# Shaping a minibinder to a clostridial S24 family peptidase

A phenylalanine on one strand of the target, an S24 family peptidase from Clostridia, offers its aromatic ring to a helix of a 72-residue minibinder. Around it lie further aromatic side chains, lysines and a strand edge open to backbone pairing.

Target sequence: MEDCVKETYDVGHLAPEQTDFGVRISGDSMEPLYHTGDVAWIQKKDSLANGEIGIFYLNGNTYIKELHDEPDGVYLISLNQKYRSIQVLESDAFKIFGKVIGKCKGAEISGFH

Starting binder: EFLYGVFFPKKYQEPFEKIKEKVRGMSLEELEKFLLEAIEEIEEVDDDEIYIYALMLAMLFEERREEERRRQ

Computed backbone of the complex, before any changes:
Amino acid sequence: MEDCVKETYDVGHLAPEQTDFGVRISGDSMEPLYHTGDVAWIQKKDSLANGEIGIFYLNGNTYIKELHDEPDGVYLISLNQKYRSIQVLESDAFKIFGKVIGKCKGAEISGFH
Amino acid sequence: EFLYGVFFPKKYQEPFEKIKEKVRGMSLEELEKFLLEAIEEIEEVDDDEIYIYALMLAMLFEERREEERRRQ
């Protein structure tokens, strides 16, 4: 919807200067830090350091998770303890879209049109 | 997990509208194939427009899959 483009443009002061785009979060896998309706501000990056939170594509799904590149494998970790870690395999369709560098509550921009 | 909405600079509005029109009428299977092709293109071309294009496709695919699941 066109509102997404206008919201990004209109909320530039809410987003860190390095922000390339924002995404609205759906789901509770990163609670208590991120909630459904929050907007995560994303910096385009091809790689992340261990412990950084990013936006990923994995086998048909888009995720917001914490990245852990360990000696025994690459893992996407949810902050919400209800969710098990996801191991990324070499055969997987996997893409790092960027690093989460900030957020704002959806209520701060929910009136955008 | 599904991410709704993309807040991006206005310069990406035209690419986003093109993507929405291009995928209109595609089946879920066709859209997934189209998305995977875009992801491969990112790896070959260092272009921000293609990057945002692939992200938009990934979000549209997940949204359409969720819509189909709800109708079932």

The binder's first strand pairs with target Gly22 and Arg24. Its second helix rests on target Tyr57 and Lys95, and its third covers that ring, Phe97, together with Phe21. All structures and changes in binding described here come from computation, not experiment.

## 1. F2D/G5E/F7I

Predicted affinity rises when F2D/G5E/F7I is made in the starting design. Binder Phe2 made a backbone hydrogen bond to target Ser26; Asp2 instead bonds to Ser29 and the backbone of the Asp28–Ser29 loop, despite the nearby like charge. Binder Glu5 adds a salt bridge to target Arg24, while Ile7 keeps target Val39 and trades Glu7 and Ile109 for Arg24. The polar contacts plausibly help, though no mutation is tested alone. All three are carried forward.

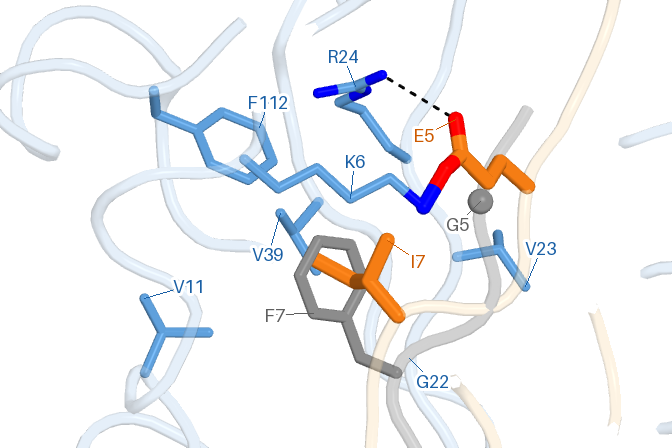
F7I and G5E, with old side chains in gray, new ones in orange, and target residues including Gly22, Arg24 and Val39 in blue. Each close-up shows one of several predicted models, with close polar atoms joined by dashes; a bond that most other predictions lack is treated as absent in the text.

## 2. E1Q/L55R

E1Q/L55R is expected to hurt greatly, and no reliable complex emerges. In the best design so far, binder Glu1 pairs with target Lys65, and binder Leu55 sits against target Phe21, Ile55 and Phe97. Forcing a charge into that nonpolar patch is a likely cause.

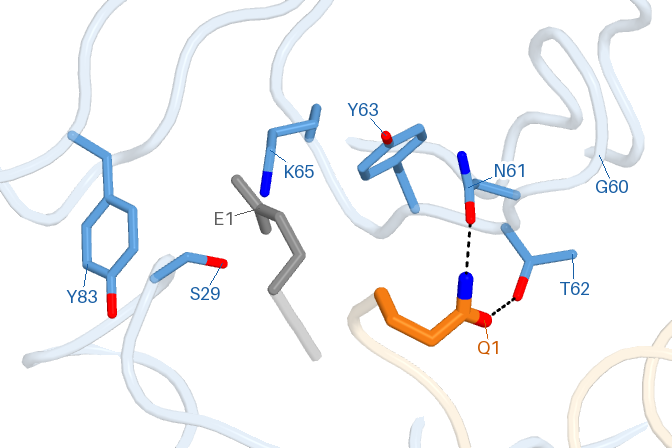
E1Q near target Tyr63, Lys65 and Tyr83.

## 3. I7A/D48H

With I7A/D48H, the design is much less likely to bind, by the model, and its placement is uncertain. Alanine lacks the bulk that binder Ile7 lays on target Arg24 and Val39, and histidine cannot replace the negative charge that binder Asp48 offers target Lys44. Either change could contribute.

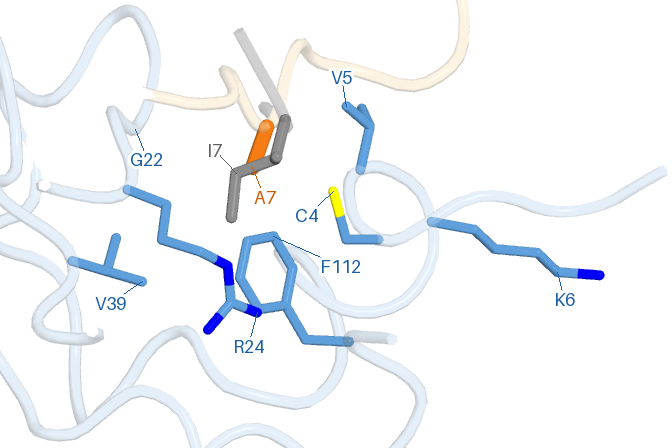
I7A beside target Gly22, Arg24 and Val39.

## 4. L3Y/R65Q

L3Y/R65Q is predicted to be neutral and is not retained. Binder Tyr3 keeps the leucine's backbone bond to target Ser26, an interaction that needs no particular side chain. Binder Gln65 gives up the arginine's hydrogen bonds to target Gly60 and Asn61, suggesting that these add little.

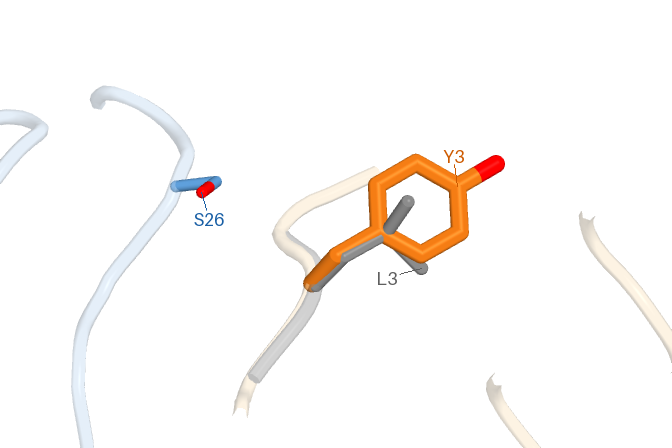
L3Y next to target Ser26.

## 5. E5I/V6L/E62M

Predicted affinity falls with E5I/V6L/E62M. Binder Leu6 gains contact with target Phe21 and Val23, but binder Ile5 loses the salt bridge to target Arg24, and Met62 loses the hydrogen bond to the backbone of target Thr62. The added nonpolar contact apparently does not repay the polar losses.

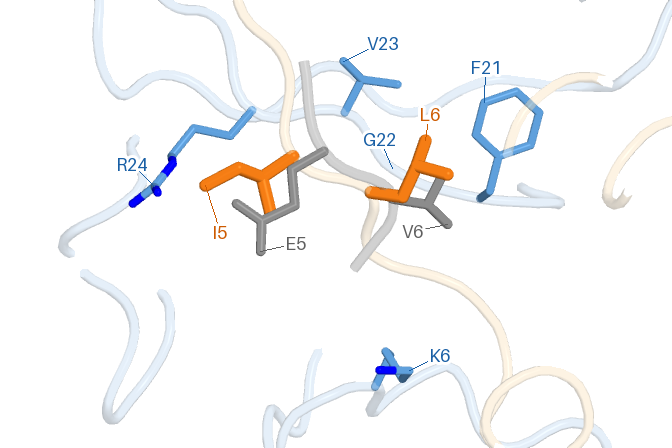
E5I and V6L along target Phe21, Val23 and Arg24.

## 6. D2Y/L35R

The pair D2Y/L35R is predicted to be strongly deleterious, leaving no dependable bound structure. Tyrosine removes the compact carboxylate with which binder Asp2 engages the target's Asp28–Ser29 loop. Arginine puts a charge where binder Leu35 leans on target Tyr57. Both are plausible liabilities.

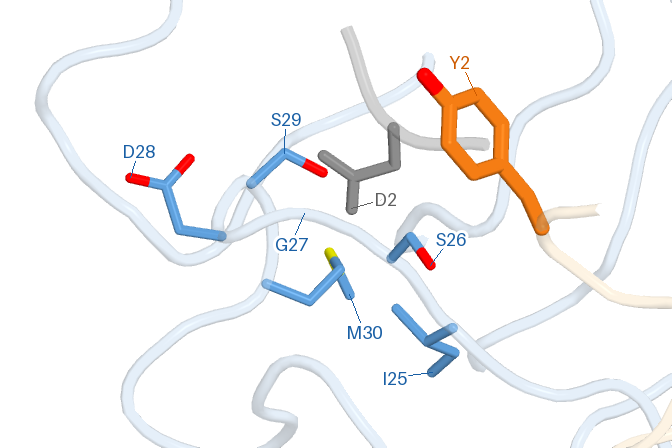
D2Y, overlaid on the earlier design's pose, by target Ser26, Gly27, Asp28 and Ser29.

## 7. E5R/Q13A

E5R/Q13A is expected to hurt, and the binder cannot be placed with confidence. Binder Gln13 only grazed target Tyr9, so suspicion falls on position 5, where a glutamate attracted to target Arg24 becomes an arginine that should repel it.

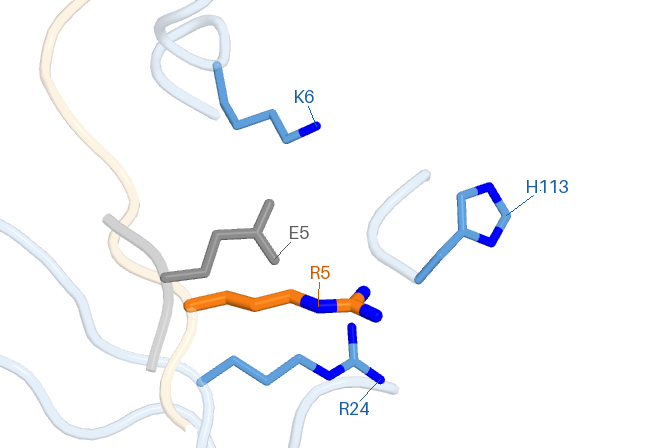
E5R with target Lys6, Arg24 and His113.

## 8. L3R/D48E

L3R/D48E leaves predicted affinity about level and is not adopted. Binder Arg3 preserves the backbone bond to target Ser26. Binder Glu48 still touches target Lys44, but loses the salt bridge and approaches the like charge of target Asp20. That bridge therefore seems dispensable, which hints that its loss alone does not explain design 3.

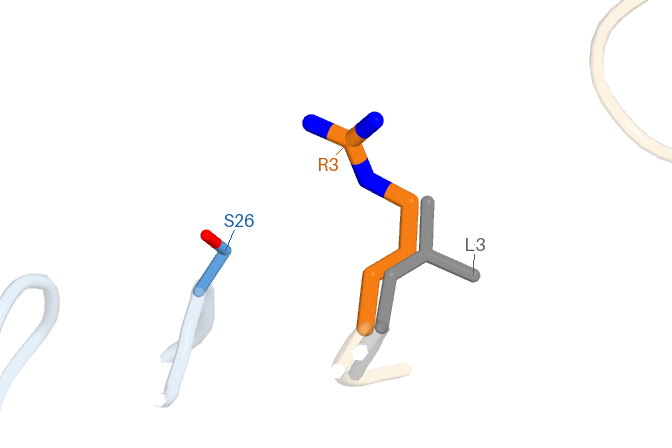
L3R beside target Ser26.

## 9. I39L/L55K

Predicted affinity decreases sharply with I39L/L55K, and no trustworthy arrangement is found. The change at binder Ile39, which touches target Tyr57, is conservative. Lysine at binder position 55, like arginine earlier, brings a charge to target Phe21, Ile55 and Phe97, where the cost of stripping away its water could explain both results.

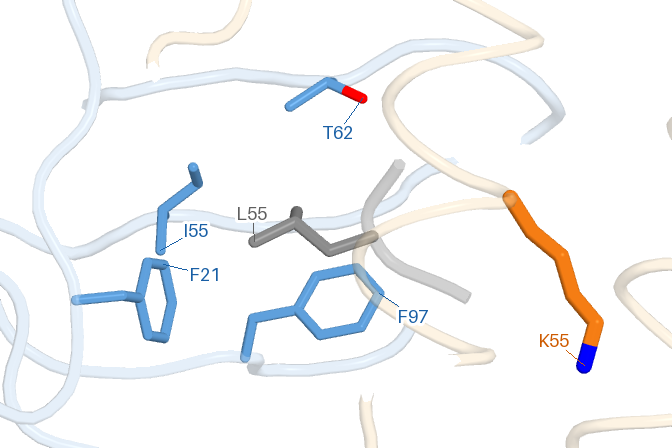
L55K, superposed on the earlier design's pose, among target Phe21, Ile55, Thr62 and Phe97.

## 10. K10I/E62F

By the model, K10I/E62F makes the design less likely to bind, and the bound geometry is unresolved. Binder Lys10 had only glancing contact with target Tyr9 and Asp10. Phenylalanine, like methionine in design 5, cannot supply the hydrogen bond from binder Glu62 to the backbone of target Thr62, a possible common cause.

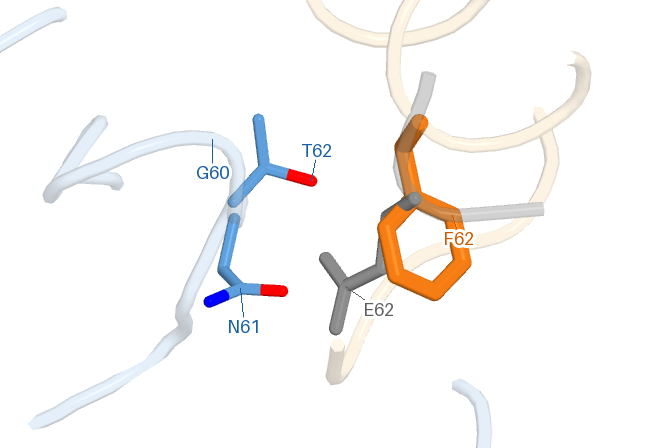
E62F near target Gly60, Asn61 and Thr62.

## 11. Y4L/Y51F

Predicted affinity increases greatly with Y4L/Y51F. The binder shifts, and its Leu4 reaches target Val23 while keeping the tyrosine's contacts with Ile25, Thr62, Tyr63 and Ile64. Binder Phe51 adds target Phe21 to Lys44 and Phe97. Elsewhere, binder Ala58 meets target Phe97 and binder Ile39 meets target Lys95.

The tyrosines' hydrogen bonds to the target backbone, at Ile64, Ile96 and Phe97, disappear. A better nonpolar fit seems to outweigh them, perhaps because a buried hydroxyl must first give up its bonds to water. The credit cannot be divided, and both mutations join the best design so far.

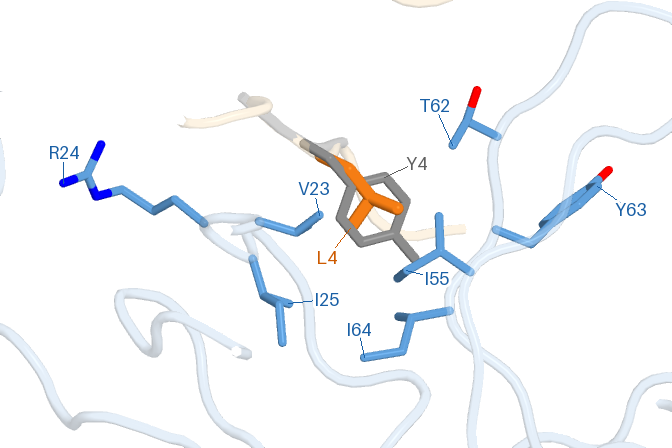
Y4L among target Val23, Ile25, Thr62, Tyr63 and Ile64.

## 12. I52F/F61L

I52F/F61L is predicted to be beneficial. Binder Ile52 had no consistent partner, whereas the larger Phe52 reaches target Asp20 and Phe21. Binder Leu61 rests on target Gly60 as the phenylalanine did, and binder Glu32 gains a hydrogen bond to target Tyr57. Wider cover of the aromatic patch is a reasonable explanation, and both mutations are kept.

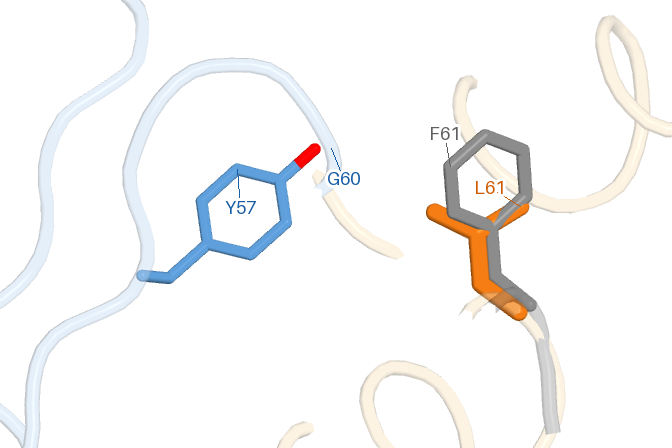
F61L with target Tyr57 and Gly60.

## 13. K18E/E43D

K18E/E43D is expected to make little difference. Binder position 18 stays clear of the target, while Asp43 forms a salt bridge to target Lys95 that the glutamate lacked. Water may screen this ion pair too well for it to matter. Neither mutation is kept.

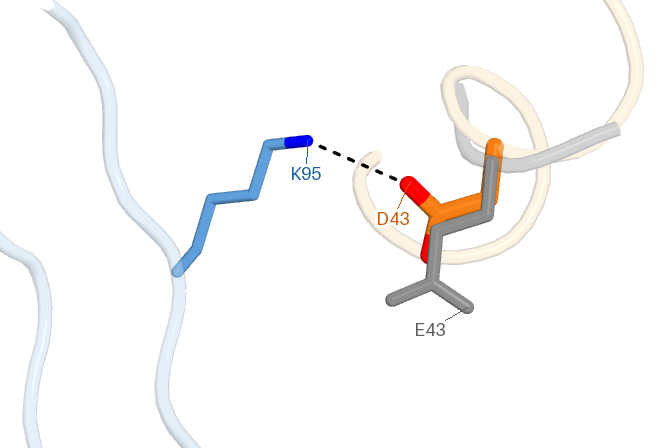
E43D beside target Lys95.

## 14. L36E/R65Q

Predicted affinity holds steady with L36E/R65Q, which is set aside. Binder Glu36 keeps the leucine's contact with target Tyr57, hydrogen-bonds to it and reaches Ala93, while binder Glu32 loses its own bond to that tyrosine. The exchange may simply cancel. Binder Gln65 retains the bond to the backbone of target Gly60.

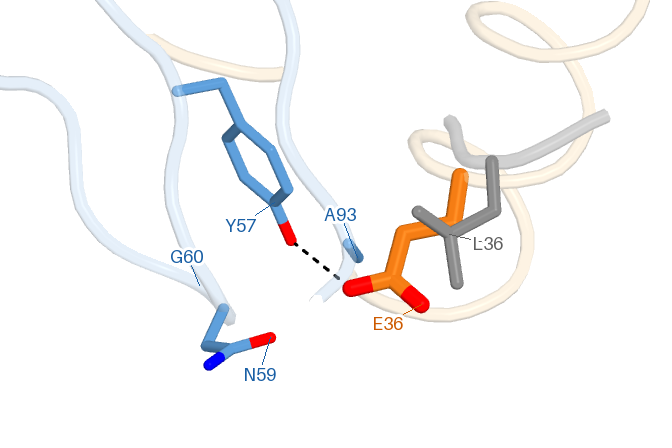
L36E near target Tyr57 and Ala93.

## 15. E32M/A54Y

The model finds E32M/A54Y far less likely to bind. Binder Met32 loses the hydrogen bond to target Tyr57. Binder Ala54 only brushed target Phe97; Tyr54 now lies against target Lys95, which loses contact with binder Ile39. Crowding by the large ring is possible, but the contacts do not fully explain so steep a fall.

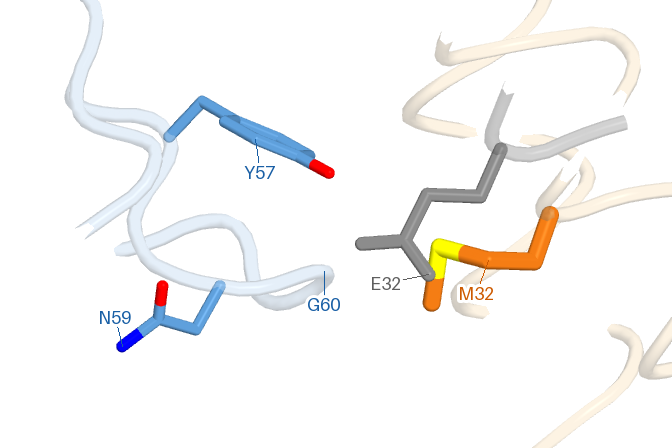
E32M by target Tyr57, Asn59 and Gly60.

## 16. L4V/F51L

L4V/F51L is expected to hurt severely. Binder Val4 leaves the leucine's pocket around target Val23, Ile25 and Ile64 for Arg24 and Ser26, and binder Leu51 no longer reaches target Phe21. The binder shifts, breaking the contacts of its Glu1. Both smaller side chains seem too short to hold the earlier arrangement.

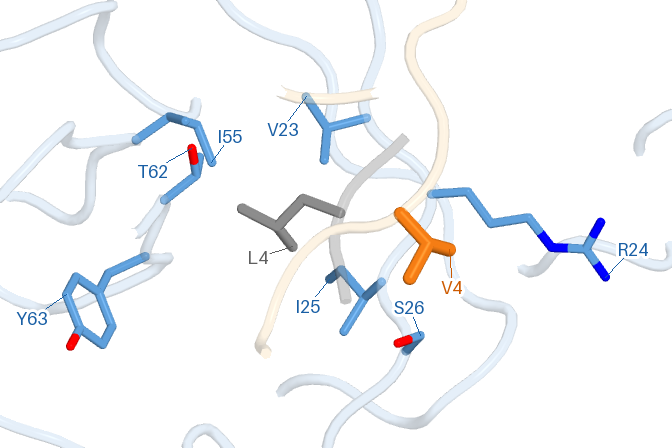
L4V with target Val23, Arg24, Ile25 and Ser26.

## 17. D2Q/L4Y/E32F

With D2Q/L4Y/E32F, predicted affinity falls steeply. Binder Gln2 exchanges the aspartate's loop interactions for a backbone bond to target Ser26. Binder Tyr4 also moves to that serine, and binder Leu3 takes over contact with target Val23 and Thr62. Binder Phe32 touches target Gly60 in place of bonding to Tyr57. The strand seems to slip back toward its starting alignment; since Tyr4 occupied the pocket when Asp2 was present, the aspartate may help set the register.

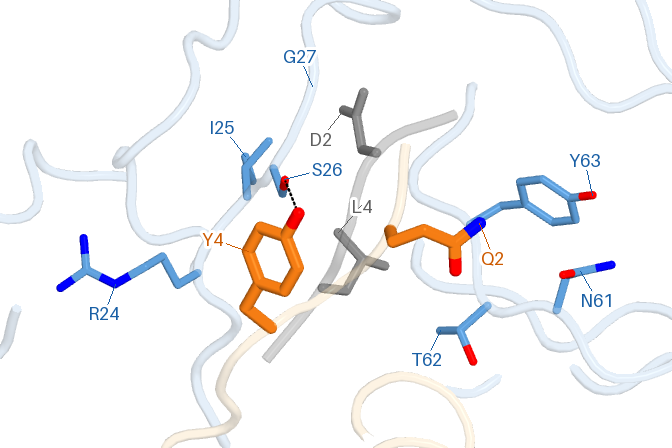
D2Q and L4Y near target Ile25, Ser26, Gly27 and Thr62.

## 18. L4I/L35K/R65Y

L4I/L35K/R65Y is predicted to be highly deleterious. Binder Ile4 stays in the pocket but loses target Ile25 and Tyr63, suggesting that a branch close to the backbone fits poorly. Binder Lys35 hydrogen-bonds to target Tyr57 but brings charge to a formerly nonpolar contact. Binder Tyr65 and Leu61 both lose touch with target Gly60, so the damage may be spread across several sites.

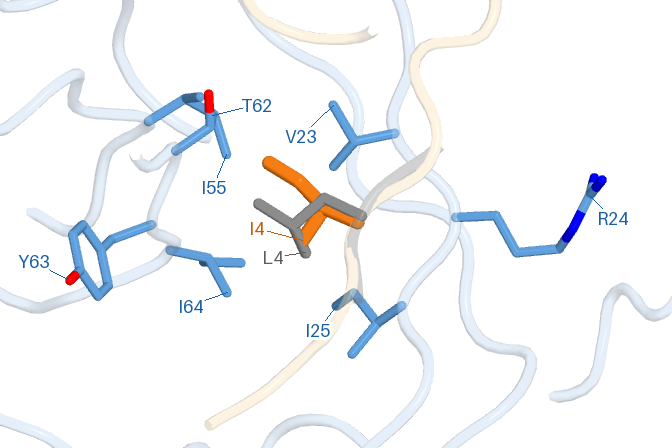
L4I among target Val23, Ile25, Thr62, Tyr63 and Ile64.

## 19. E1Q/L3F/L36E

By the model, E1Q/L3F/L36E is about as likely to bind as the best design so far, which stands. Binder Gln1 loses the salt bridge to target Lys65, binder Glu36 only skims target Tyr57, and binder Phe3 keeps the backbone bond to target Ser26. Tolerance of E1Q here points to L55R as the main problem in design 2.

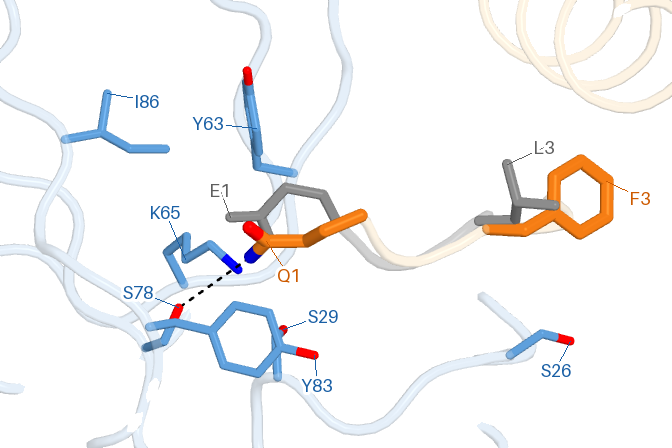
E1Q and L3F with target Ser26, Tyr63, Lys65 and Tyr83.

## What the target wants from a binder

The best design overall is design 12, which carries F2D/Y4L/G5E/F7I/Y51F/I52F/F61L. Its interface is confidently modelled, and its predicted binding is far better than that of the start.

Final binder: EDLLEVIFPKKYQEPFEKIKEKVRGMSLEELEKFLLEAIEEIEEVDDDEIFFYALMLAMLLEERREEERRRQ

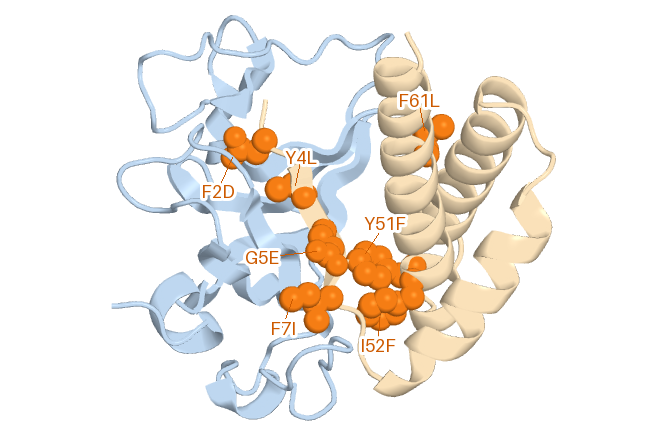
The whole final complex, with the target in pale blue, the binder in pale orange and side chains that differ from the start as orange spheres.

The predictions favor a paired strand and a helical face, each with a well-fitted nonpolar anchor, although every preference is inferred from mutations made in groups. On the strand, binder position 4 favors leucine for the pocket formed by target Val23, Ile25 and Thr62 through Ile64; designs with valine, isoleucine or tyrosine there fare much worse. Around it, the binder does best with Asp2 bonded to the target's Asp28–Ser29 loop, Glu5 opposite target Arg24 and Ile7 against target Val39.

On the helices, the predictions favor binder Phe51, Phe52 and Leu55 over the patch formed by target Phe21 and Phe97, with a small residue at binder position 54. Binder Leu35 against target Tyr57 and binder Glu62 bonded to the backbone of target Thr62 complete this face.

The changes to avoid are positive charge at binder positions 5, 35 and 55, smaller side chains at 4, 7 and 51, and loss of the carboxylates at 2 and 62. Binder positions 1, 3, 36 and 43 appear forgiving, as do glutamate at 48 and glutamine at 65. Peripheral salt bridges come and go with little predicted effect, while the largest gain accompanies a closer nonpolar fit at the anchors.